# Design review: a minibinder for mannose-6-phosphate isomerase

The target was mannose-6-phosphate isomerase, of the cupin superfamily.

Target sequence: MSSEAFRDHGPRPHALDIEQATLTNDRFRTTLWTGTNLQLTVMSIEPGGEIGLEMHIDRDQFLRVEAGRGRVLMGPERDRMSFDREVVDDWVVLIPAGTWHNVVNTGEEPLKLYSLYAPPEHPHGAVHRTKADADAAETGEAEAEREAEQEAEGEAGAG

Starting binder: ETLREIFDEKSGYSSEELFEAARRLAEKLIREGFSEEDAIKEVMALFRKYVPLNSEEARKAQTLARMLVAKAAKREERRRRRQ

Predicted structure:
Amino acid sequence: MSSEAFRDHGPRPHALDIEQATLTNDRFRTTLWTGTNLQLTVMSIEPGGEIGLEMHIDRDQFLRVEAGRGRVLMGPERDRMSFDREVVDDWVVLIPAGTWHNVVNTGEEPLKLYSLYAPPEHPHGAVHRTKADADAAETGEAEAEREAEQEAEGEAGAG
Amino acid sequence: ETLREIFDEKSGYSSEELFEAARRLAEKLIREGFSEEDAIKEVMALFRKYVPLNSEEARKAQTLARMLVAKAAKREERRRRRQ
Repeated sequence: MSSEAFRDHGPRPHALDIEQATLTNDRFRTTLWTGTNLQLTVMSIEPGGEIGLEMHIDRDQFLRVEAGRGRVLMGPERDRMSFDREVVDDWVVLIPAGTWHNVVNTGEEPLKLYSLYAPPEHPHGAVHRTKADADAAETGEAEAEREAEQEAEGEAGAG
Repeated sequence: ETLREIFDEKSGYSSEELFEAARRLAEKLIREGFSEEDAIKEVMALFRKYVPLNSEEARKAQTLARMLVAKAAKREERRRRRQ
């Protein structure tokens, strides 16, 4: 297996040209560096597409638009998106933990982003070729978390 | 396959070297007064000189060329406003 199959270089010291990584990425999400406290990903969102409505209870997220045009929605609840801004290249989006958010590609070209999660959100080395792949992966992660919680509760209850 | 992987696998140069050359070419041509359309054609010619591209790969490369030229044009506009 070539070293190219393992593009997530975390947690080793690493440096990269983020403009190149972001602009040449065609996948919905690719992790590039996963450490203990920080995770770098690159994303490509097709015209008419979106990252998807989400909330991360225990991590902040930073996004930077490298190319394209998008619309950022954020709010304290799924149905109360009081933050609504257009973003273009060079813009940064800062998403506090516990904030509902979505990013929609409103342009005619792919929206190219890189993001930081603090702490990491996705498994080390995760690659989601499409949004559908990312949604499926999130379902699998939620199932694994629920199974682990059930095992822990069962052990405590038996004790 | 991403363009990064294509460049690394198919060119005689690292993807970093080819990308930097393309970025610099876009900036140079825009500063010299080339239209964006002509600059994009030249960046594509650079890619094709070093990388055999099938039709799908060429579409991805064309998108990258457009992005690099658009970013170069924005930077040149900002530079001129500061003068």

All structures were modeled, and every binding outcome is a prediction drawn from them, not a measurement.

## Step 1

The starting binder received Glu5→Gln, Phe19→Gln and Met67→Leu. Glu5 had formed a salt bridge with target Arg27. Phe19 had rested against target Glu19, Gln20, Leu23 and Thr24, and Met67 against target Ala67, Pro110 and Lys112.

Predicted binding was much weaker, and no reliable pose emerged. Losing a charge pair and an aromatic ring while reshaping another packing residue probably removed too much support.

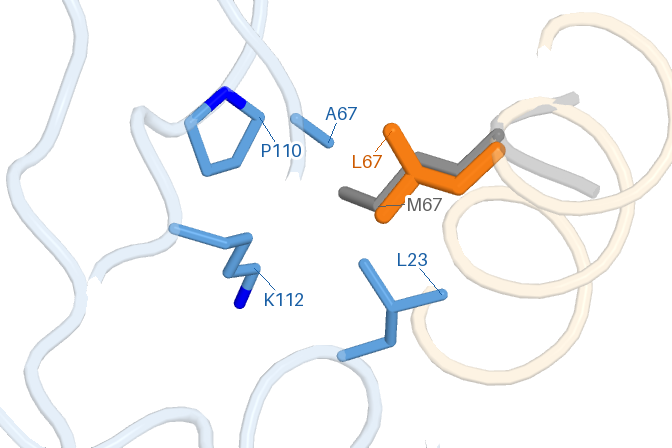
Met67→Leu, overlaid on the earlier pose, with the old side chain gray, the new one orange, and target Leu23, Ala67, Pro110 and Lys112 blue. Here and below, any dashes link polar atoms that lie close in one sampled model; the text goes by what most predictions agree on, which may be fewer bonds.

## Step 2

Leu3→Asn, Phe19→Asn and Arg66→Asn came next. Leu3 had grazed target Thr24 and Asp26, Phe19 had covered the target helix around Leu23, and Arg66 had paired with target Glu109.

The set was predicted to be very harmful, and the complex could not be modeled with confidence. Small, polar asparagine seemed a poor substitute for either hydrophobic bulk or a long, charged side chain.

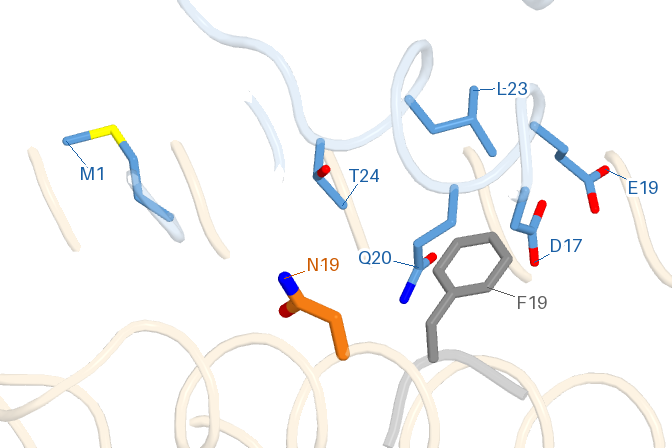
Phe19→Asn beside target Glu19, Gln20, Leu23 and Thr24.

## Step 3

This step combined Leu3→Ile and Ser15→Gly. Leu3, in the first helix, had only skimmed the target, while Ser15, in the second, had hydrogen-bonded to target Gln20 through both backbone and side chain.

The pair was predicted to strengthen binding and became the baseline. Ile3 settled against target Thr24, and Gly15 hardly touched target Gln20. Binder Arg4 now hydrogen-bonded to that glutamine and packed on target Thr24, while Met67 traded target Pro110 for Leu23. The pair may have let the first helix sit more snugly.

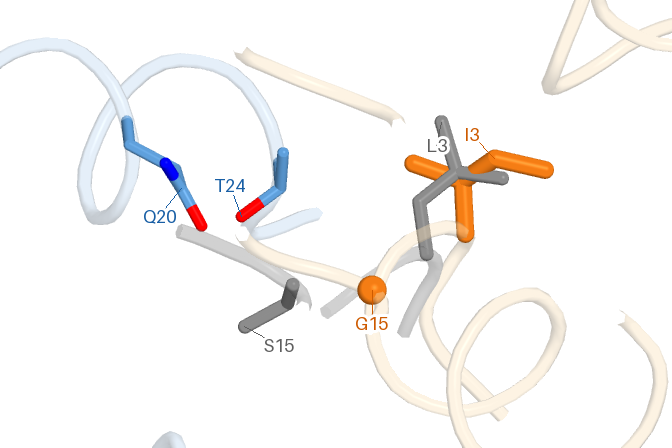
Leu3→Ile and Ser15→Gly with target Gln20 and Thr24.

## Step 4

Asp8→Glu was paired with Thr63→Val. Asp8 had brushed target Ala5, and Thr63, in the fourth helix, had leaned on target Pro110.

The variant was expected to be a weaker binder. Val63 kept the proline contact, and Glu8 only grazed target Ser3 and Ala5. Binder Arg4 lost its hydrogen bond to target Gln20 and Thr2 left target Asp26, so a disturbed first helix was a possible cause.

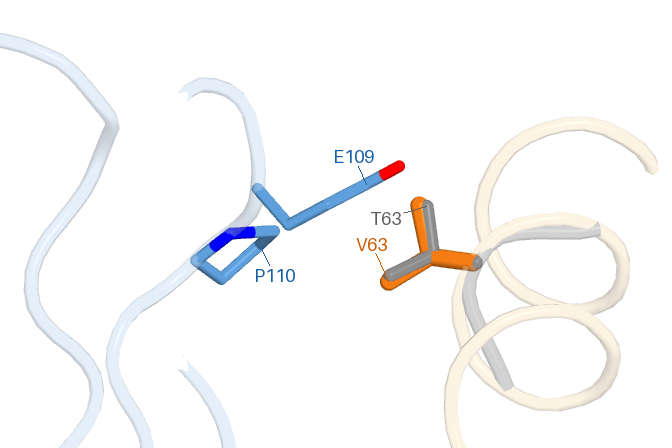
Thr63→Val near target Glu109 and Pro110.

## Step 5

The changes were Arg4→Lys, Glu20→Ser and Arg78→Ala. Arg4 had packed on target Ala5, Phe6 and Thr24 and hydrogen-bonded to target Gln20. Binder Glu20 had sat near the like-charged target Asp17, and Arg78 had formed a salt bridge with target Asp90.

Together they were expected to hurt. Lys4 preserved the packing but not the hydrogen bond, and neither Ser20 nor Ala78 held a steady contact. Any relief from repulsion was apparently outweighed by the lost polar interactions.

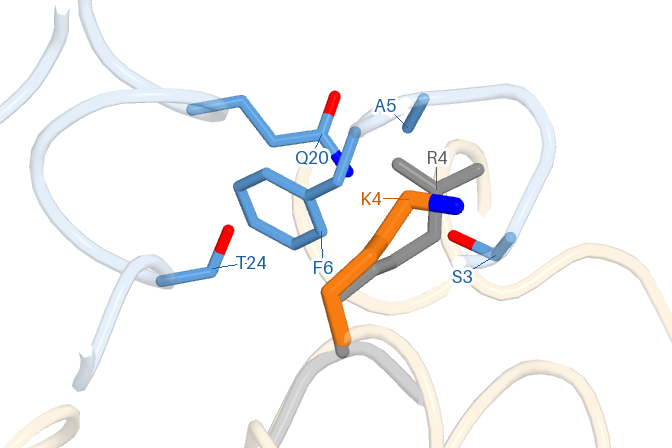
Arg4→Lys among target Ser3, Ala5, Phe6, Gln20 and Thr24.

## Step 6

Ile3→Leu restored the original residue, alongside Arg4→Phe. Both old side chains had packed on target Thr24, and Arg4 had also hydrogen-bonded to target Gln20.

Predicted binding was weaker. Phe4 lay against target Ala5, Phe6, Gln20 and Thr24, but its ring could not supply that hydrogen bond, and Leu3 scarcely reached the threonine. Either loss could have contributed.

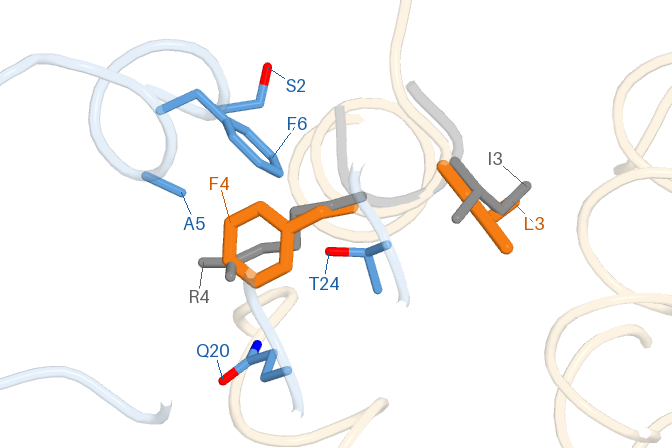
Arg4→Phe and Ile3→Leu with target Ala5, Phe6, Gln20 and Thr24.

## Step 7

This variant carried Phe19→Trp, Arg75→Asn and Arg78→Met. In the baseline, Phe19 had packed on target Gln20, Leu23 and Thr24, while Arg75 and Arg78 had paired with target Glu19 and Asp90, respectively.

The changes were predicted to weaken binding. Both salt bridges vanished, and Trp19 touched target Glu19, Gln20 and Thr24 but missed Leu23. Binder Arg23 also lost its bridge to target Asp17, suggesting a cost from both poorer fit and fewer charge pairs.

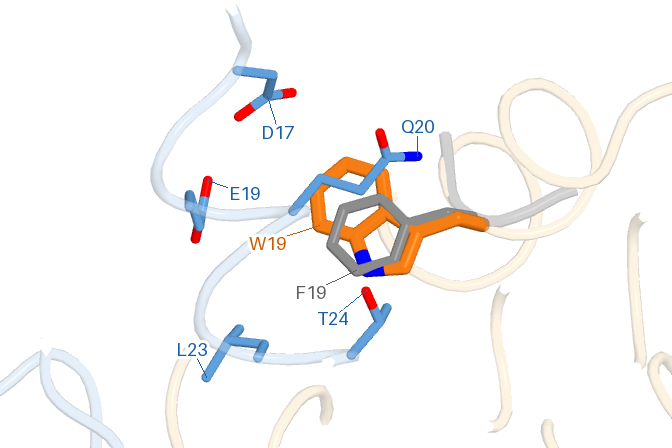
Phe19→Trp beside target Asp17, Glu19, Gln20, Leu23 and Thr24.

## Step 8

Glu5→Leu accompanied Lys74→Val. Glu5 had hydrogen-bonded to target Ser3 and formed a salt bridge with target Arg27. Lys74 had packed and paired with target Asp89.

A much weaker binder was expected. Leu5 merely packed on target Ser3, and Val74 hardly reached target Asp89. These polar sites probably needed complementary charges that hydrocarbon side chains could not offer.

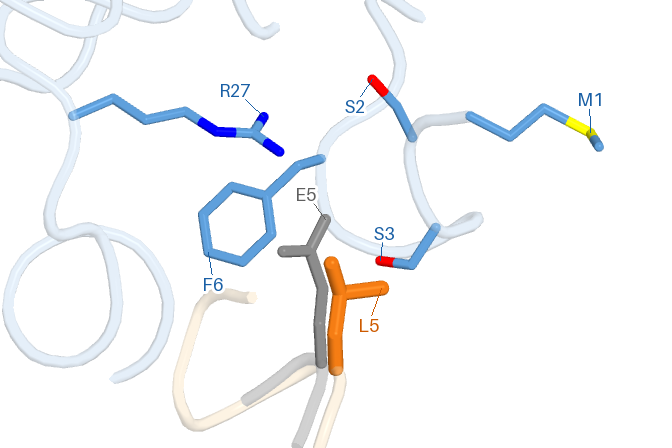
Glu5→Leu near target Ser3, Phe6 and Arg27.

## Step 9

Phe19→Met was tried with Leu68→His. Phe19 had spanned target Gln20, Leu23 and Thr24, whereas Leu68 had just brushed target Leu23.

This pair was predicted to weaken binding sharply. Met19 retained only target Thr24. His68 gained a hydrogen bond to target Gln20, but binder Arg4 and Glu16 lost their respective hydrogen bond and packing there. A flexible methionine likely covered this helix less well than a flat ring.

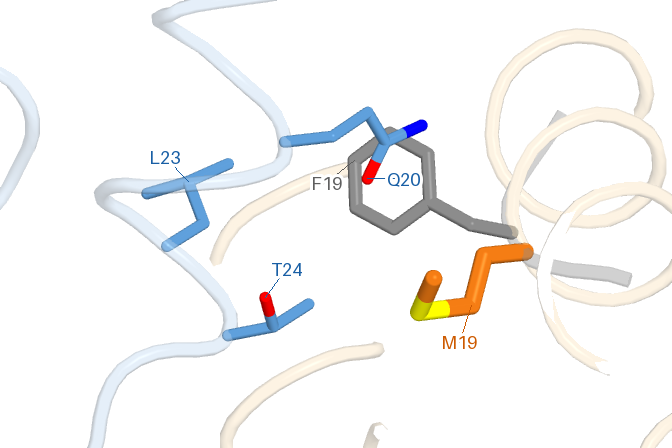
Phe19→Met with target Gln20, Leu23 and Thr24.

## Step 10

Arg4→Ser, Arg66→His and Leu68→Asn were made together. Arg4 had engaged target Ala5, Phe6, Gln20 and Thr24, Arg66 had packed and paired with target Glu109, and Leu68 had lain at the edge of target Leu23.

They were expected to hurt badly, and no dependable binding arrangement was found. Shorter, largely uncharged replacements for two arginines plausibly loosened separate parts of the interface at once.

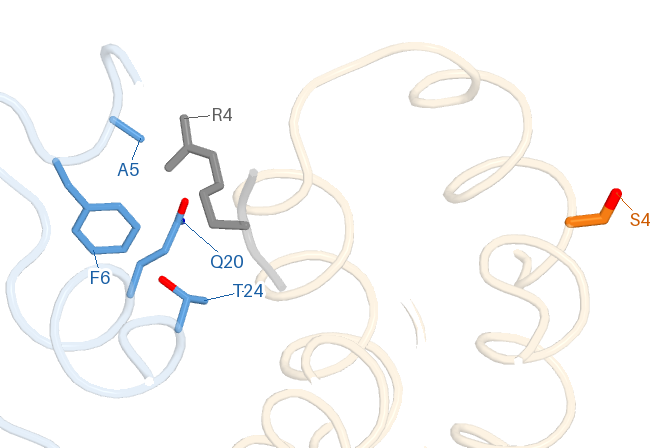
Arg4→Ser, overlaid on the earlier pose, with target Ala5, Phe6, Gln20 and Thr24.

## Step 11

Phe19→Met returned with Glu20→Lys and Arg78→Leu. The old residues had supplied, in turn, packing around target Leu23, a negative charge near target Asp17, and a salt bridge to target Asp90.

Predicted binding was far weaker. Met19 touched target Gln20 and Thr24 but again missed Leu23, and Leu78 made no lasting contact. Lys20 only grazed target Gln20 and did not pair with target Asp17, so the charge reversal apparently offered little compensation.

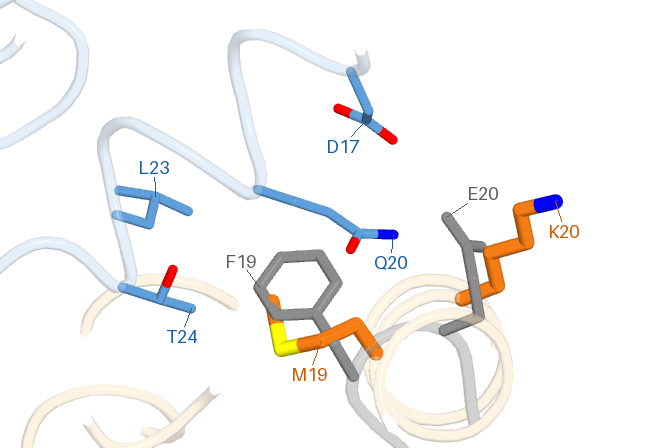
Phe19→Met and Glu20→Lys with target Asp17, Gln20, Leu23 and Thr24.

## Step 12

The binder received Glu1→Gln, Glu20→Gln and Arg66→Tyr. Glu1 had skimmed target Asp26, Glu20 had been close to target Asp17, and Arg66 had formed a salt bridge with target Glu109.

The combination was predicted to be strongly harmful. Gln1 stayed marginal, the new binder Gln20 hydrogen-bonded to target Asp17, and the backbone of binder Glu16 bonded to target Gln20. Tyr66 packed on target Glu109 without pairing charges, making that lost bridge the likeliest cost.

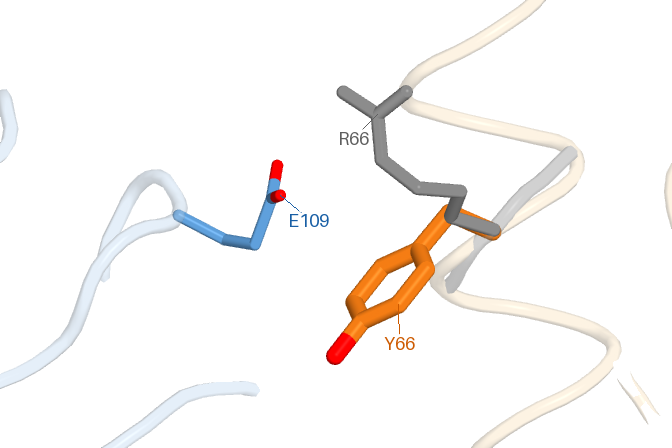
Arg66→Tyr beside target Glu109.

## Step 13

This step joined Glu1→Asp, Arg4→Tyr and Arg75→His. Glu1 had barely met the target, Arg4 had hydrogen-bonded to target Gln20, and Arg75 had paired with target Glu19.

The result was expected to be a weaker binder. Asp1 remained peripheral, and His75 had no steady partner. Tyr4 packed on target Ser3, Ala5, Phe6, Gln20 and Thr24 without the hydrogen bond. Broader packing seemingly did not make up for the arginines' polar contacts.

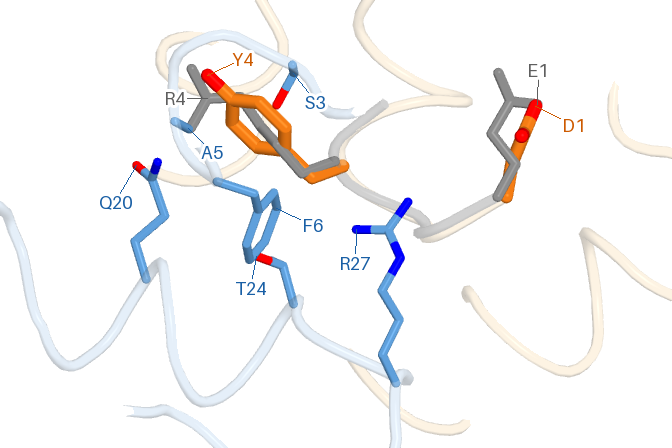
Arg4→Tyr and Glu1→Asp, with target Ser3, Ala5, Phe6, Gln20, Thr24 and Arg27.

## Step 14

Glu16→Gln, Glu20→Asp and Thr63→Val were combined. Glu16 had packed on target Gln20, binder Glu20 had sat near target Asp17, and Thr63 had rested on target Pro110.

The set was predicted to be helpful, and all three changes entered the baseline. Gln16 kept its packing and also packed on and hydrogen-bonded to target Asp17, while binder Arg4 added packing on target Gln20. Asp20 remained near a like charge, and Val63 stayed on the proline. Replacing an acid with a hydrogen-bond donor beside an aspartate was a plausible source of the gain, though it was not tested alone.

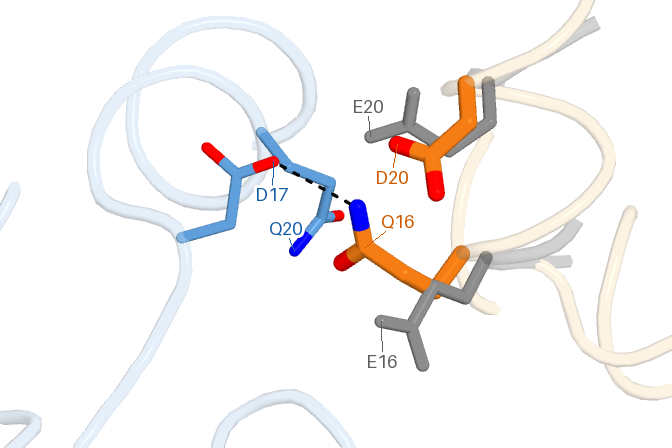
Glu16→Gln and Glu20→Asp with target Asp17 and Gln20.

## Step 15

Phe7→Gln and Asp8→Glu altered the first helix. Phe7 had made no steady target contact, and Asp8 had only brushed target Ala5.

Predicted binding was much weaker. Neither new residue held on to the target, and binder Thr2, Ile3 and Arg4 lost packing on target Phe6, Thr24 and Ala5, respectively. Phe7 may have braced this helix from within the binder.

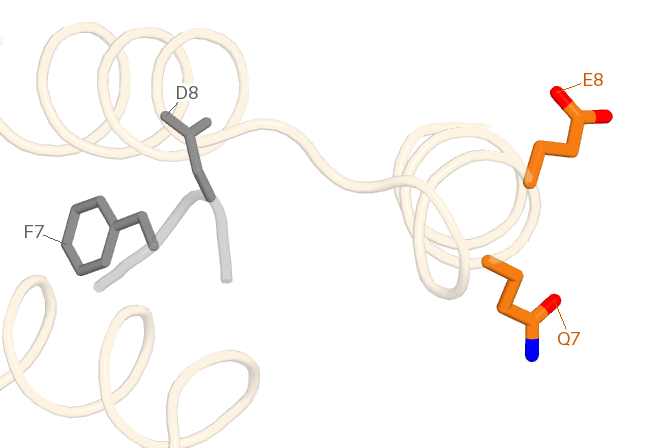
Asp8→Glu and Phe7→Gln, with the old binder overlaid on the new pose and no target residue near enough to draw.

## Step 16

Phe7→Gln was next paired with Met67→Gln. Phe7 had no lasting target partner, while Met67 had packed on target Leu23, Ala67 and Lys112.

This was expected to hurt severely. Gln67 kept target Ala67 and hydrogen-bonded to the backbone of target Pro110, but lost its other packing. Gln7 stayed off the target, and binder Thr2, Ile3 and Arg4 again shed contacts, consistent with a supporting role for Phe7.

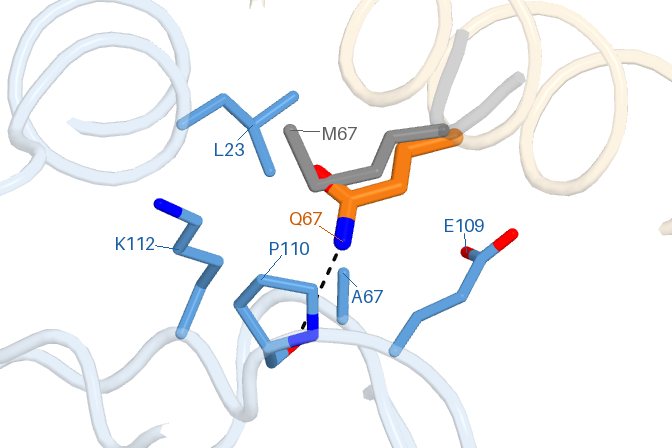
Met67→Gln among target Leu23, Ala67, Glu109, Pro110 and Lys112.

## Step 17

Asp8→Glu and Met67→Gln were combined, with Phe7 retained. Asp8 had grazed target Ala5, and Met67 had lain against target Leu23, Ala67 and Lys112.

The pair was predicted to weaken binding, though less than the previous two pairs, which pointed to Phe7→Gln as the costliest of these changes. Glu8 remained marginal. Gln67 packed on target Leu23 and Ala67 and bonded to the target Pro110 backbone, but left Lys112. This largely nonpolar patch probably suited methionine better.

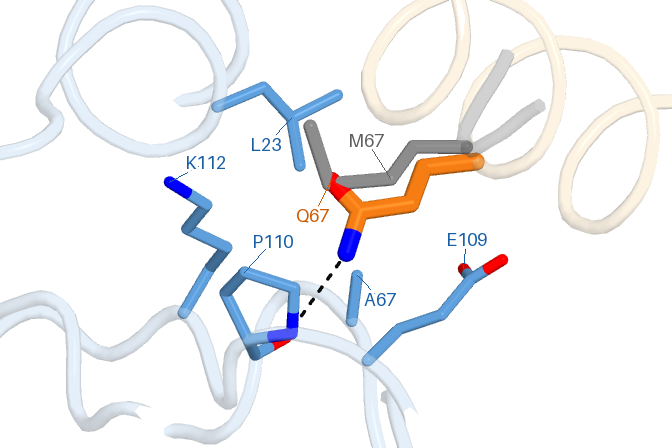
Met67→Gln with target Leu23, Ala67, Glu109, Pro110 and Lys112.

## Step 18

The changes were Glu5→Leu, Lys60→Gln and Arg66→Phe. The old residues had formed salt bridges with target Arg27, Asp26 and Glu109, respectively, and Glu5 had also hydrogen-bonded to target Ser3.

The variant was expected to be a far weaker binder. Leu5 packed on target Ser3 and Phe6, Gln60 hydrogen-bonded to target Asp26, and Phe66 leaned on target Glu109. New contacts elsewhere, including a bridge from binder Glu1 to target Arg129, apparently could not replace the lost charge pairs.

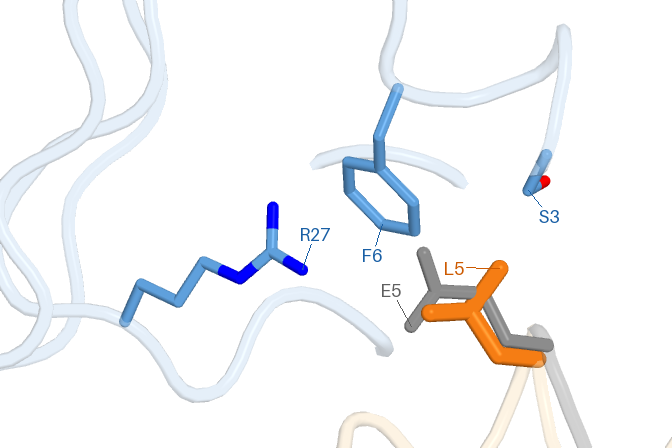
Glu5→Leu near target Ser3, Phe6 and Arg27.

## The final design

The best design came from step 14 and carried Leu3→Ile, Ser15→Gly, Glu16→Gln, Glu20→Asp and Thr63→Val. Its interface was modeled with confidence, and its predicted binding was much stronger than the starting binder's.

Final binder: ETIREIFDEKSGYSGQELFDAARRLAEKLIREGFSEEDAIKEVMALFRKYVPLNSEEARKAQVLARMLVAKAAKREERRRRRQ

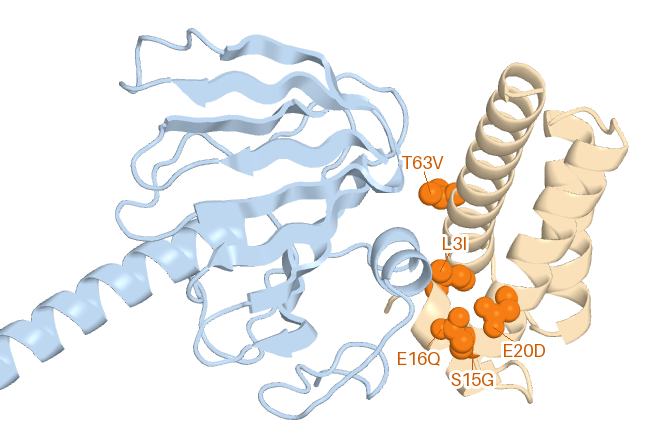
The final complex, with the target pale blue, the binder pale orange, and side chains that differ from the start as orange spheres.

## What the predictions favored

Changes were always made in groups, so preferences at single positions remained inferences. The predictions favored hydrophobic cover for the target helix around Leu23 and Thr24, supplied by binder Phe19, Ile3, Leu64 and Met67. They also favored hydrogen-bond donors, with binder Arg4 at target Gln20 and binder Gln16 at target Asp17.

The surrounding, mostly acidic surface called for long, positive side chains. Binder Arg23 met target Asp17 and Glu19, Lys71 met target Glu19 and Glu66, and Arg75 also met target Glu19. Binder Lys60, Arg66, Lys74 and Arg78 paired with target Asp26, Glu109, Asp89 and Asp90, respectively. Target Arg27 called for an acid, binder Glu5.

The predictions argued against trading those salt bridges for neutral contacts, replacing binder Arg4 or Phe19 even with similar residues, lengthening Asp8, or making position 67 polar. They also favored keeping binder Phe7, although it had no steady contact with the target.